# Side-chain changes in a minibinder against thiol peroxidase

The target was a thiol peroxidase from Mycoplasmatota.

Target sequence: MQVKFKDDFFKLYGKTVEKGQEVSFSVTDVFFNDVELKNFNKLTVISVFPALNTSVCDEQTVGISNLAKKYPEVNFISISLNLPPTISEWKTKNQIHNIEIYSDYKNREFGKKFGFLIEDVFLLNRGYLLVDKNSKIIEFSYMTDIHEQIDFKTLENQIKNHLDK

Starting binder sequence: SFFDIMIELIREYIKFIPGAPKEIVEDAREDKNYIKYVLEKNGNAEVREAAEKVIEEAEEALEEADEALAAAQ

Folding the sequences together gives this model.
Amino acid sequence: MQVKFKDDFFKLYGKTVEKGQEVSFSVTDVFFNDVELKNFNKLTVISVFPALNTSVCDEQTVGISNLAKKYPEVNFISISLNLPPTISEWKTKNQIHNIEIYSDYKNREFGKKFGFLIEDVFLLNRGYLLVDKNSKIIEFSYMTDIHEQIDFKTLENQIKNHLDK
Amino acid sequence: SFFDIMIELIREYIKFIPGAPKEIVEDAREDKNYIKYVLEKNGNAEVREAAEKVIEEAEEALEEADEALAAAQ
């Protein structure tokens, strides 16, 4: 799979995910602690983007925070390449404390494992995963142009559909 | 663009590397080297000039961090 930037195309590392794939990975929290995220016990949205303090990524993260207010029964996680202190400063500046934002800055483990790493530029693509309460992927989205925002309407419909189950 | 995002990520390292633990300094050096490679391979003259300044600042911050780590032994 490739990601477009202007007239150039970049290869994603490894493979994109499949529905039914189990989710377990390590990231870094705002306190520089390595944490393993696994054994999800409720519907979880994992929002993925390259870096906060850029317009599309900030818009995406504010949008995720708004969805989290609307669906308190759903877990919302964001993952970027920002350092933990930058994430902490961003959350304070934007007054967003209702979602967890983790860093994949160490070795790009999440990006490599779930097909979000853009190989030649060493950045995360934009997209999301929807994970069920058995830690299985049930929906996913990878942007083909990194400047395009995720489809929040589709994501919200997917959340609603899976909550009815 | 990718280049703006890369430059912004390097600026985070410049800001937080002084006084950072050894593992964070090593991570920052590795990221800085990779970003430098990508920018040299793919940047136009204007991007390369802006990137060179930020890369040079990051190298100075890393050297300062290396000296601080060595002095702490």

All structures and effects on binding described here were predicted by computation, not measured.

## 1. Y13->M

Once Y13->M was in the sequence, predicted affinity was lower. Binder Y13, on helix 1, had rested against target L83, whereas the methionine variant could not be placed reliably on the target. Methionine is also hydrophobic, so the broad, rigid shape of the ring may have mattered. Y13 stayed.

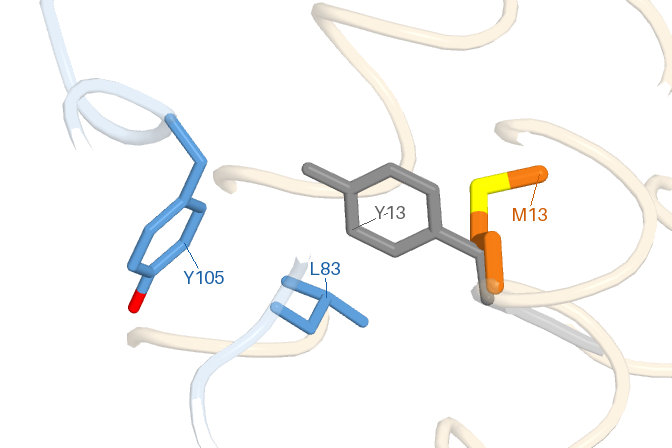
Y13->M near target L83 and Y105, with the old side chain gray, the new one orange and target residues blue. The close-ups each come from a single predicted structure, whose polar contacts are dashed; the text follows the consensus of the predictions, so the two can differ.

## 2. D27->M + Y34->F

The D27->M + Y34->F variant was predicted to leave the binder far less able to bind. On helix 2 of the parent sequence, D27 had touched target Y105, and Y34 had touched target F122. Removing the carboxylate and the hydroxyl together left no dependable model of the complex, so their effects could not be separated. Neither change was kept.

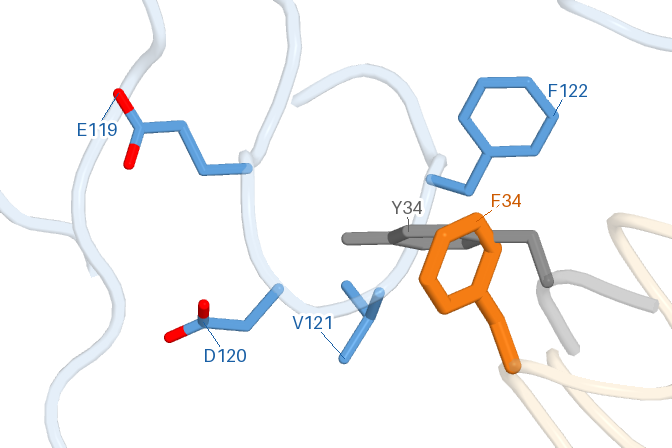
Y34->F beside target E119, D120, V121 and F122.

## 3. E12->K + I24->T

Against the parent sequence, E12->K + I24->T was computed to be much weaker. Binder E12, on helix 1, had hydrogen-bonded to target N82, T86 and the backbone of L83, while binder I24, on helix 2, lay against target F32. Lysine cannot accept hydrogen bonds as glutamate does, and threonine offers less nonpolar surface than isoleucine. Either could explain why no convincing binding arrangement emerged, and both were dropped.

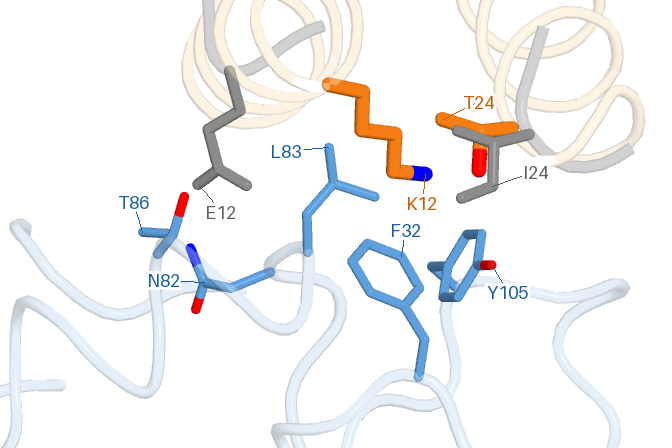
E12->K + I24->T laid onto the parent's pose, with target F32, N82, L83, T86 and Y105.

## 4. F16->L + I24->Y

In the predictions, F16->L + I24->Y seemed to hurt binding. Binder F16, on helix 1, had covered target L83 and P85. Leucine may have covered that patch less fully, or tyrosine may have been too bulky near target F32, but the variant's position was too uncertain to tell. The parent sequence stood.

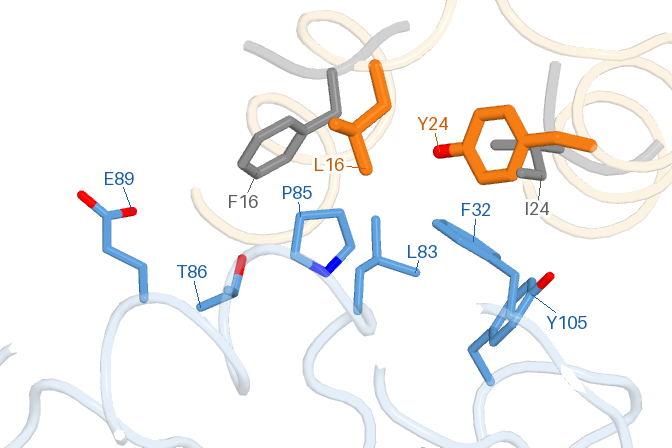
F16->L + I24->Y among target F32, L83, P85 and Y105.

## 5. I24->L + N42->Y

The binder with I24->L + N42->Y was expected to bind more avidly than the parent sequence. Where I24 had met target F32, L24 met target L83 and Y105. Farther along helix 2, N42 had made no lasting contact, but Y42 lay against target F10 and hydrogen-bonded to target D120. Binder F3 also gained contact with target F5, and binder L9 with target A51.

Tyrosine plausibly suited this spot because it offers a ring to an aromatic neighbor and a hydroxyl to an acidic one. Neither change was tested alone, however, so the credit belonged to the pair. Both entered the parent sequence.

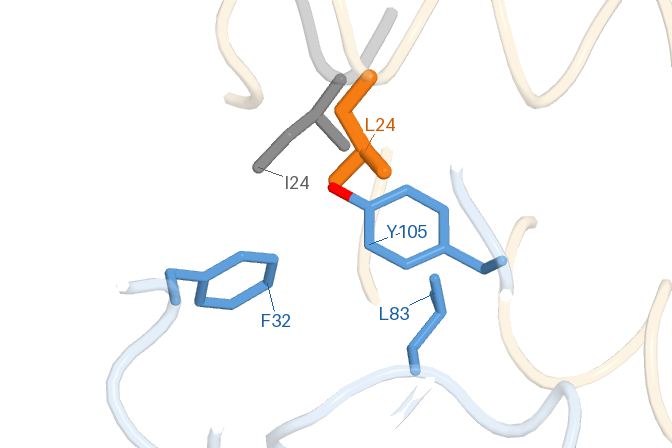
I24->L with target F32, L83 and Y105.

## 6. N44->E

With N44->E in place, computed affinity fell. Binder N44, in a loop, had only grazed target K6, and glutamate formed a salt bridge with it. The contacts did not explain the loss, although exposed salt bridges often repay little of the cost of shedding water and restraining flexible side chains. N44 was retained.

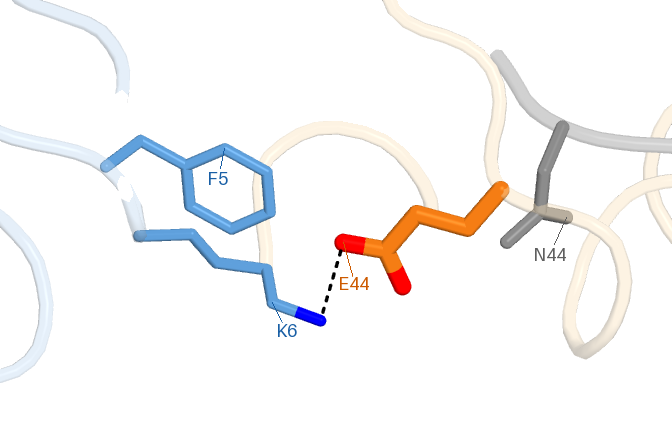
N44->E next to target F5 and K6.

## 7. E12->M

The E12->M variant was predicted to be far less able to bind and was discarded. The glutamate had been hydrogen-bonded to target N82, T86 and the L83 backbone, and without it the binder had no trustworthy placement. Methionine has a similar reach but no carboxylate, which suggested that filling the space was not enough.

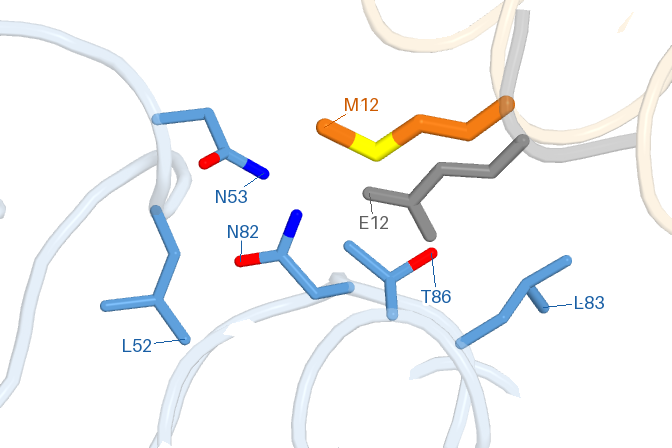
E12->M with target L52, N53, N82, L83 and T86.

## 8. E12->W

Compared with the parent sequence, E12->W gave much weaker modelled binding, again without a well-defined complex. Tryptophan could not accept the hydrogen bonds that glutamate had, and its large ring may also have crowded target N82, L83 and T86. E12 stayed.

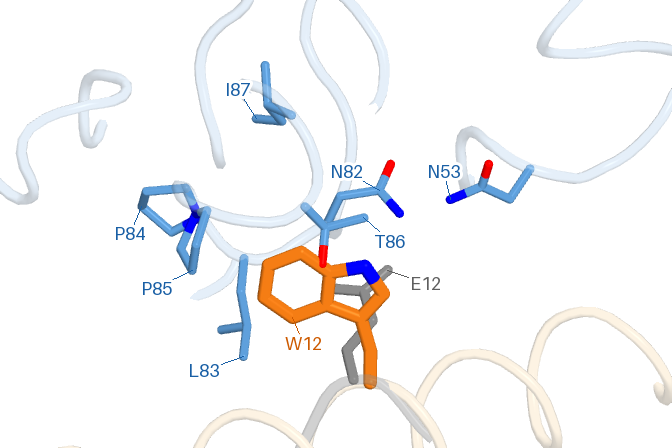
E12->W superimposed on the parent's pose, near target N53, N82, L83, P85 and T86.

## 9. Y34->R

Y34->R seemed to help predicted binding. Arginine leaned on target F122 as tyrosine had, while binder F3 lost contact with target F5, and binder M6 with target V121. These contacts alone did not account for the gain. One possibility was a cation-pi interaction, the attraction between a positive group and the face of an aromatic ring. R34 was carried forward.

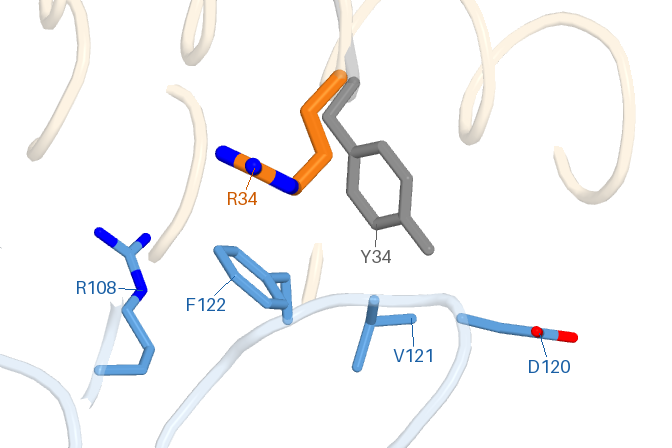
Y34->R beside target R108, D120, V121 and F122.

## 10. I5->K + M6->Q

The binder with I5->K + M6->Q was expected to bind far less avidly than the parent sequence. On helix 1, I5 had touched target P50 and L123, but K5 reached only P50. Binder Q6 kept methionine's contact with target L123 and added a hydrogen bond to the backbone of target V121.

Elsewhere, binder E23 gained a salt bridge with target K106, but binder K41 lost one with target D120, and binder E8 and L9 parted from target N53 and A51, respectively. Placing polar groups against a nonpolar patch probably cost more than the new bonds returned. The pair was dropped.

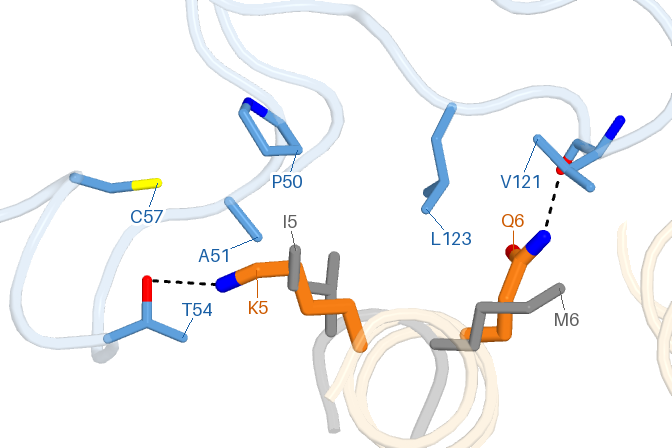
I5->K + M6->Q among target P50, A51, V121 and L123.

## 11. R34->V

Once R34->V was introduced, predicted affinity was lower. Valine still touched target F122, and binder M6 regained target V121, so merely touching these residues was apparently insufficient. A short, uncharged side chain could not engage the ring as arginine might, and valine's branching is also less suited to a helix. R34 remained.

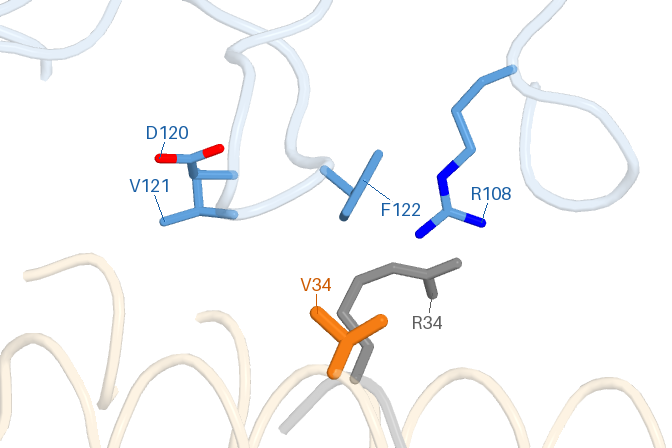
R34->V near target R108, D120, V121 and F122.

## 12. Y13->I + R34->V

The Y13->I + R34->V variant was modelled as far less able to bind. Binder Y13 and R34 had met target L83 and F122, respectively, but the new complex was too uncertain to assign contacts. The loss was larger than with R34->V alone, consistent with a preference for the ring at position 13. Neither change was adopted.

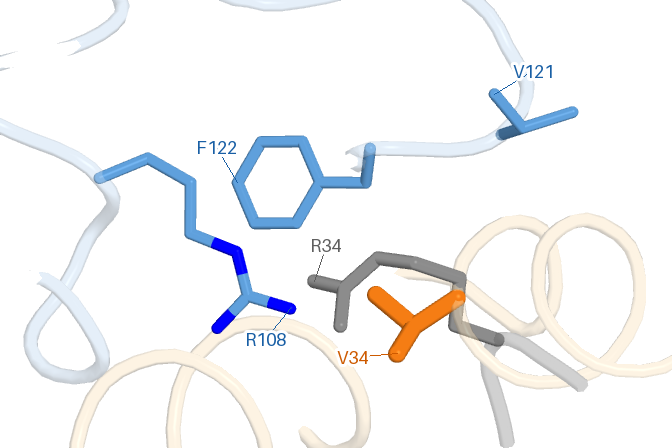
R34->V laid onto the parent's pose, with target R108, V121 and F122.

## 13. M6->L

Set against the parent sequence, M6->L was about equivalent in predicted binding. Leucine, like methionine, lay against target L123, so either nonpolar side chain appeared to serve. Binder E23 gained a salt bridge with target K106 but approached the like-charged target D34, and binder D27 hydrogen-bonded to target Y105. Meanwhile, binder E8, L9 and K41 lost their respective contacts with target N53, A51 and D120. These shifts may have cancelled out, and M6 was kept.

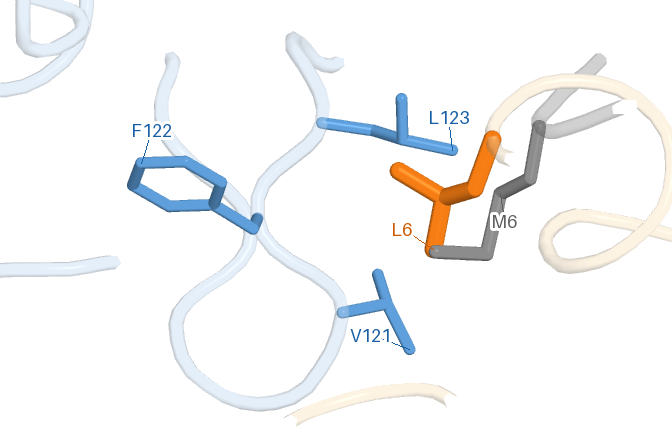
M6->L alongside target V121, F122 and L123.

## 14. E8->L

In the computed comparison, E8->L seemed to help binding. Both side chains at this helix 1 position rested on target N53, and neighboring binder L9 gained a contact with target N82. Leucine may have fitted there without the cost of partly burying a charge, and it is also a good helix former. L8 joined the parent sequence.

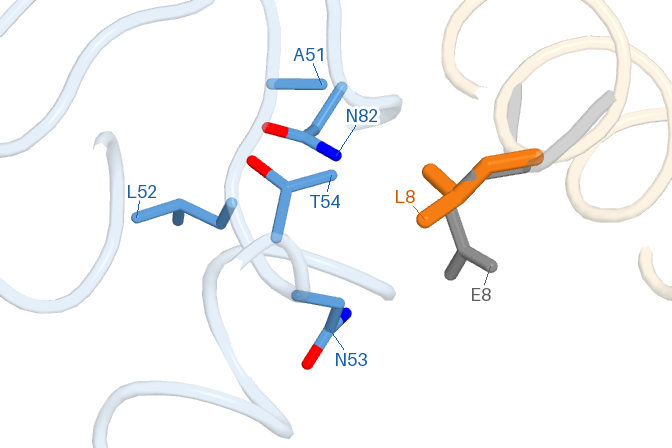
E8->L with target A51, L52, N53, T54 and N82.

## 15. F2->L + E12->I

The binder with F2->L + E12->I was expected to bind much less avidly than the parent sequence, and no reliable complex was obtained. Binder F2, on helix 1, had nestled among target F5, F10, I118, V121, L123 and I146, a hydrophobic pocket that leucine might fill less well. Yet isoleucine also removed the E12 carboxylate, and replacing E12 alone had already been very costly, so the share due to F2->L was unknown. Both changes were discarded.

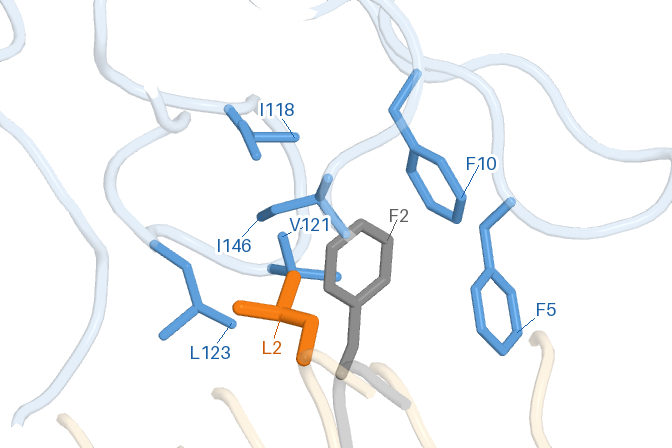
F2->L overlaid on the parent's pose, among target F5, F10, I118, V121, L123 and I146.

## 16. F16->M + Y42->M

With F16->M + Y42->M in the sequence, modelled affinity was lower. Binder M16 kept target L83 and P85 and also reached target F32. Binder M42 kept target F10 but lost both the packing and the hydrogen bond with target D120, while binder L24 lost target Y105. The missing hydrogen bond or the exchange of rigid rings for flexible chains could have been responsible. The parent sequence was retained.

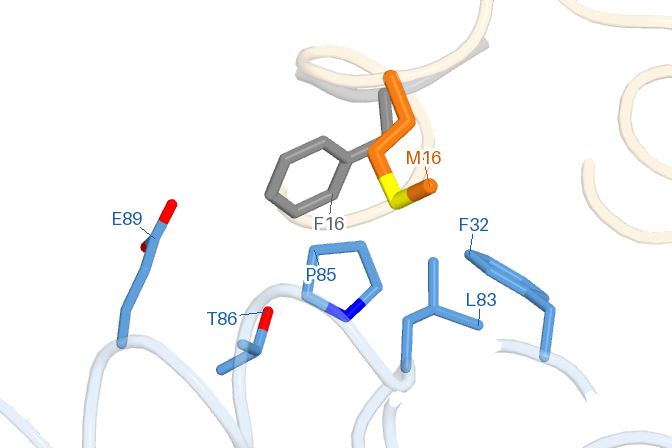
F16->M near target F32, L83, P85, T86 and E89.

## The resulting design

The best design overall was variant 14, which carried E8->L + I24->L + Y34->R + N42->Y. It was predicted to bind far better than the starting sequence, and its interface was modelled with confidence.

Final binder sequence: SFFDIMILLIREYIKFIPGAPKELVEDAREDKNRIKYVLEKYGNAEVREAAEKVIEEAEEALEEADEALAAAQ

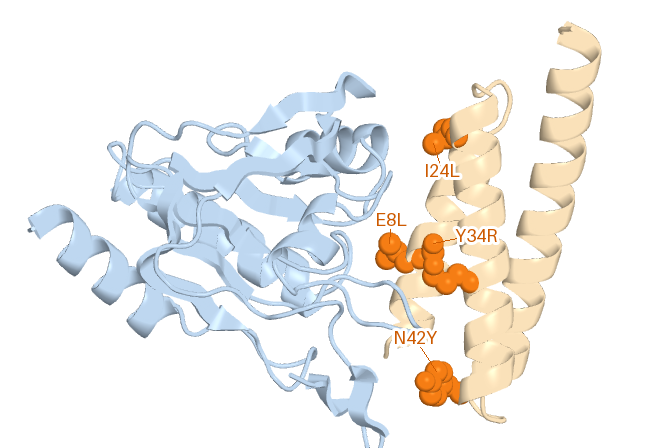
The whole final complex, with the target pale blue, the binder pale orange and the side chains that differ from the start as orange spheres.

## What this target wanted from a binder

On helix 1, the predictions most clearly favored glutamate at position 12, hydrogen-bonded to target N82, T86 and the L83 backbone. Around it they favored nonpolar packing: binder F2 in the hydrophobic pocket, I5 and either methionine or leucine at position 6 against target L123, and leucine at position 8 against target N53. Aromatic rings were preferred at positions 13 and 16, over the target's L83 and P85 patch. The evidence for positions 2, 5 and 16 came only from paired changes. Binder L9 and the salt bridge from binder K15 to target E89 also belonged to the interface but were never varied.

On helix 2, the predictions favored leucine at position 24, which ended up against target F32 and Y105, together with tyrosine at position 42, spanning target F10 and D120. At position 34, arginine was preferred to tyrosine or valine against target F122, even with the like-charged target R108 nearby.

The predictions argued against replacing binder E12, making positions 5 and 6 polar together, and trading the interface's aromatic rings for aliphatic or methionine side chains. They also disfavored glutamate at position 44, despite the salt bridge it added.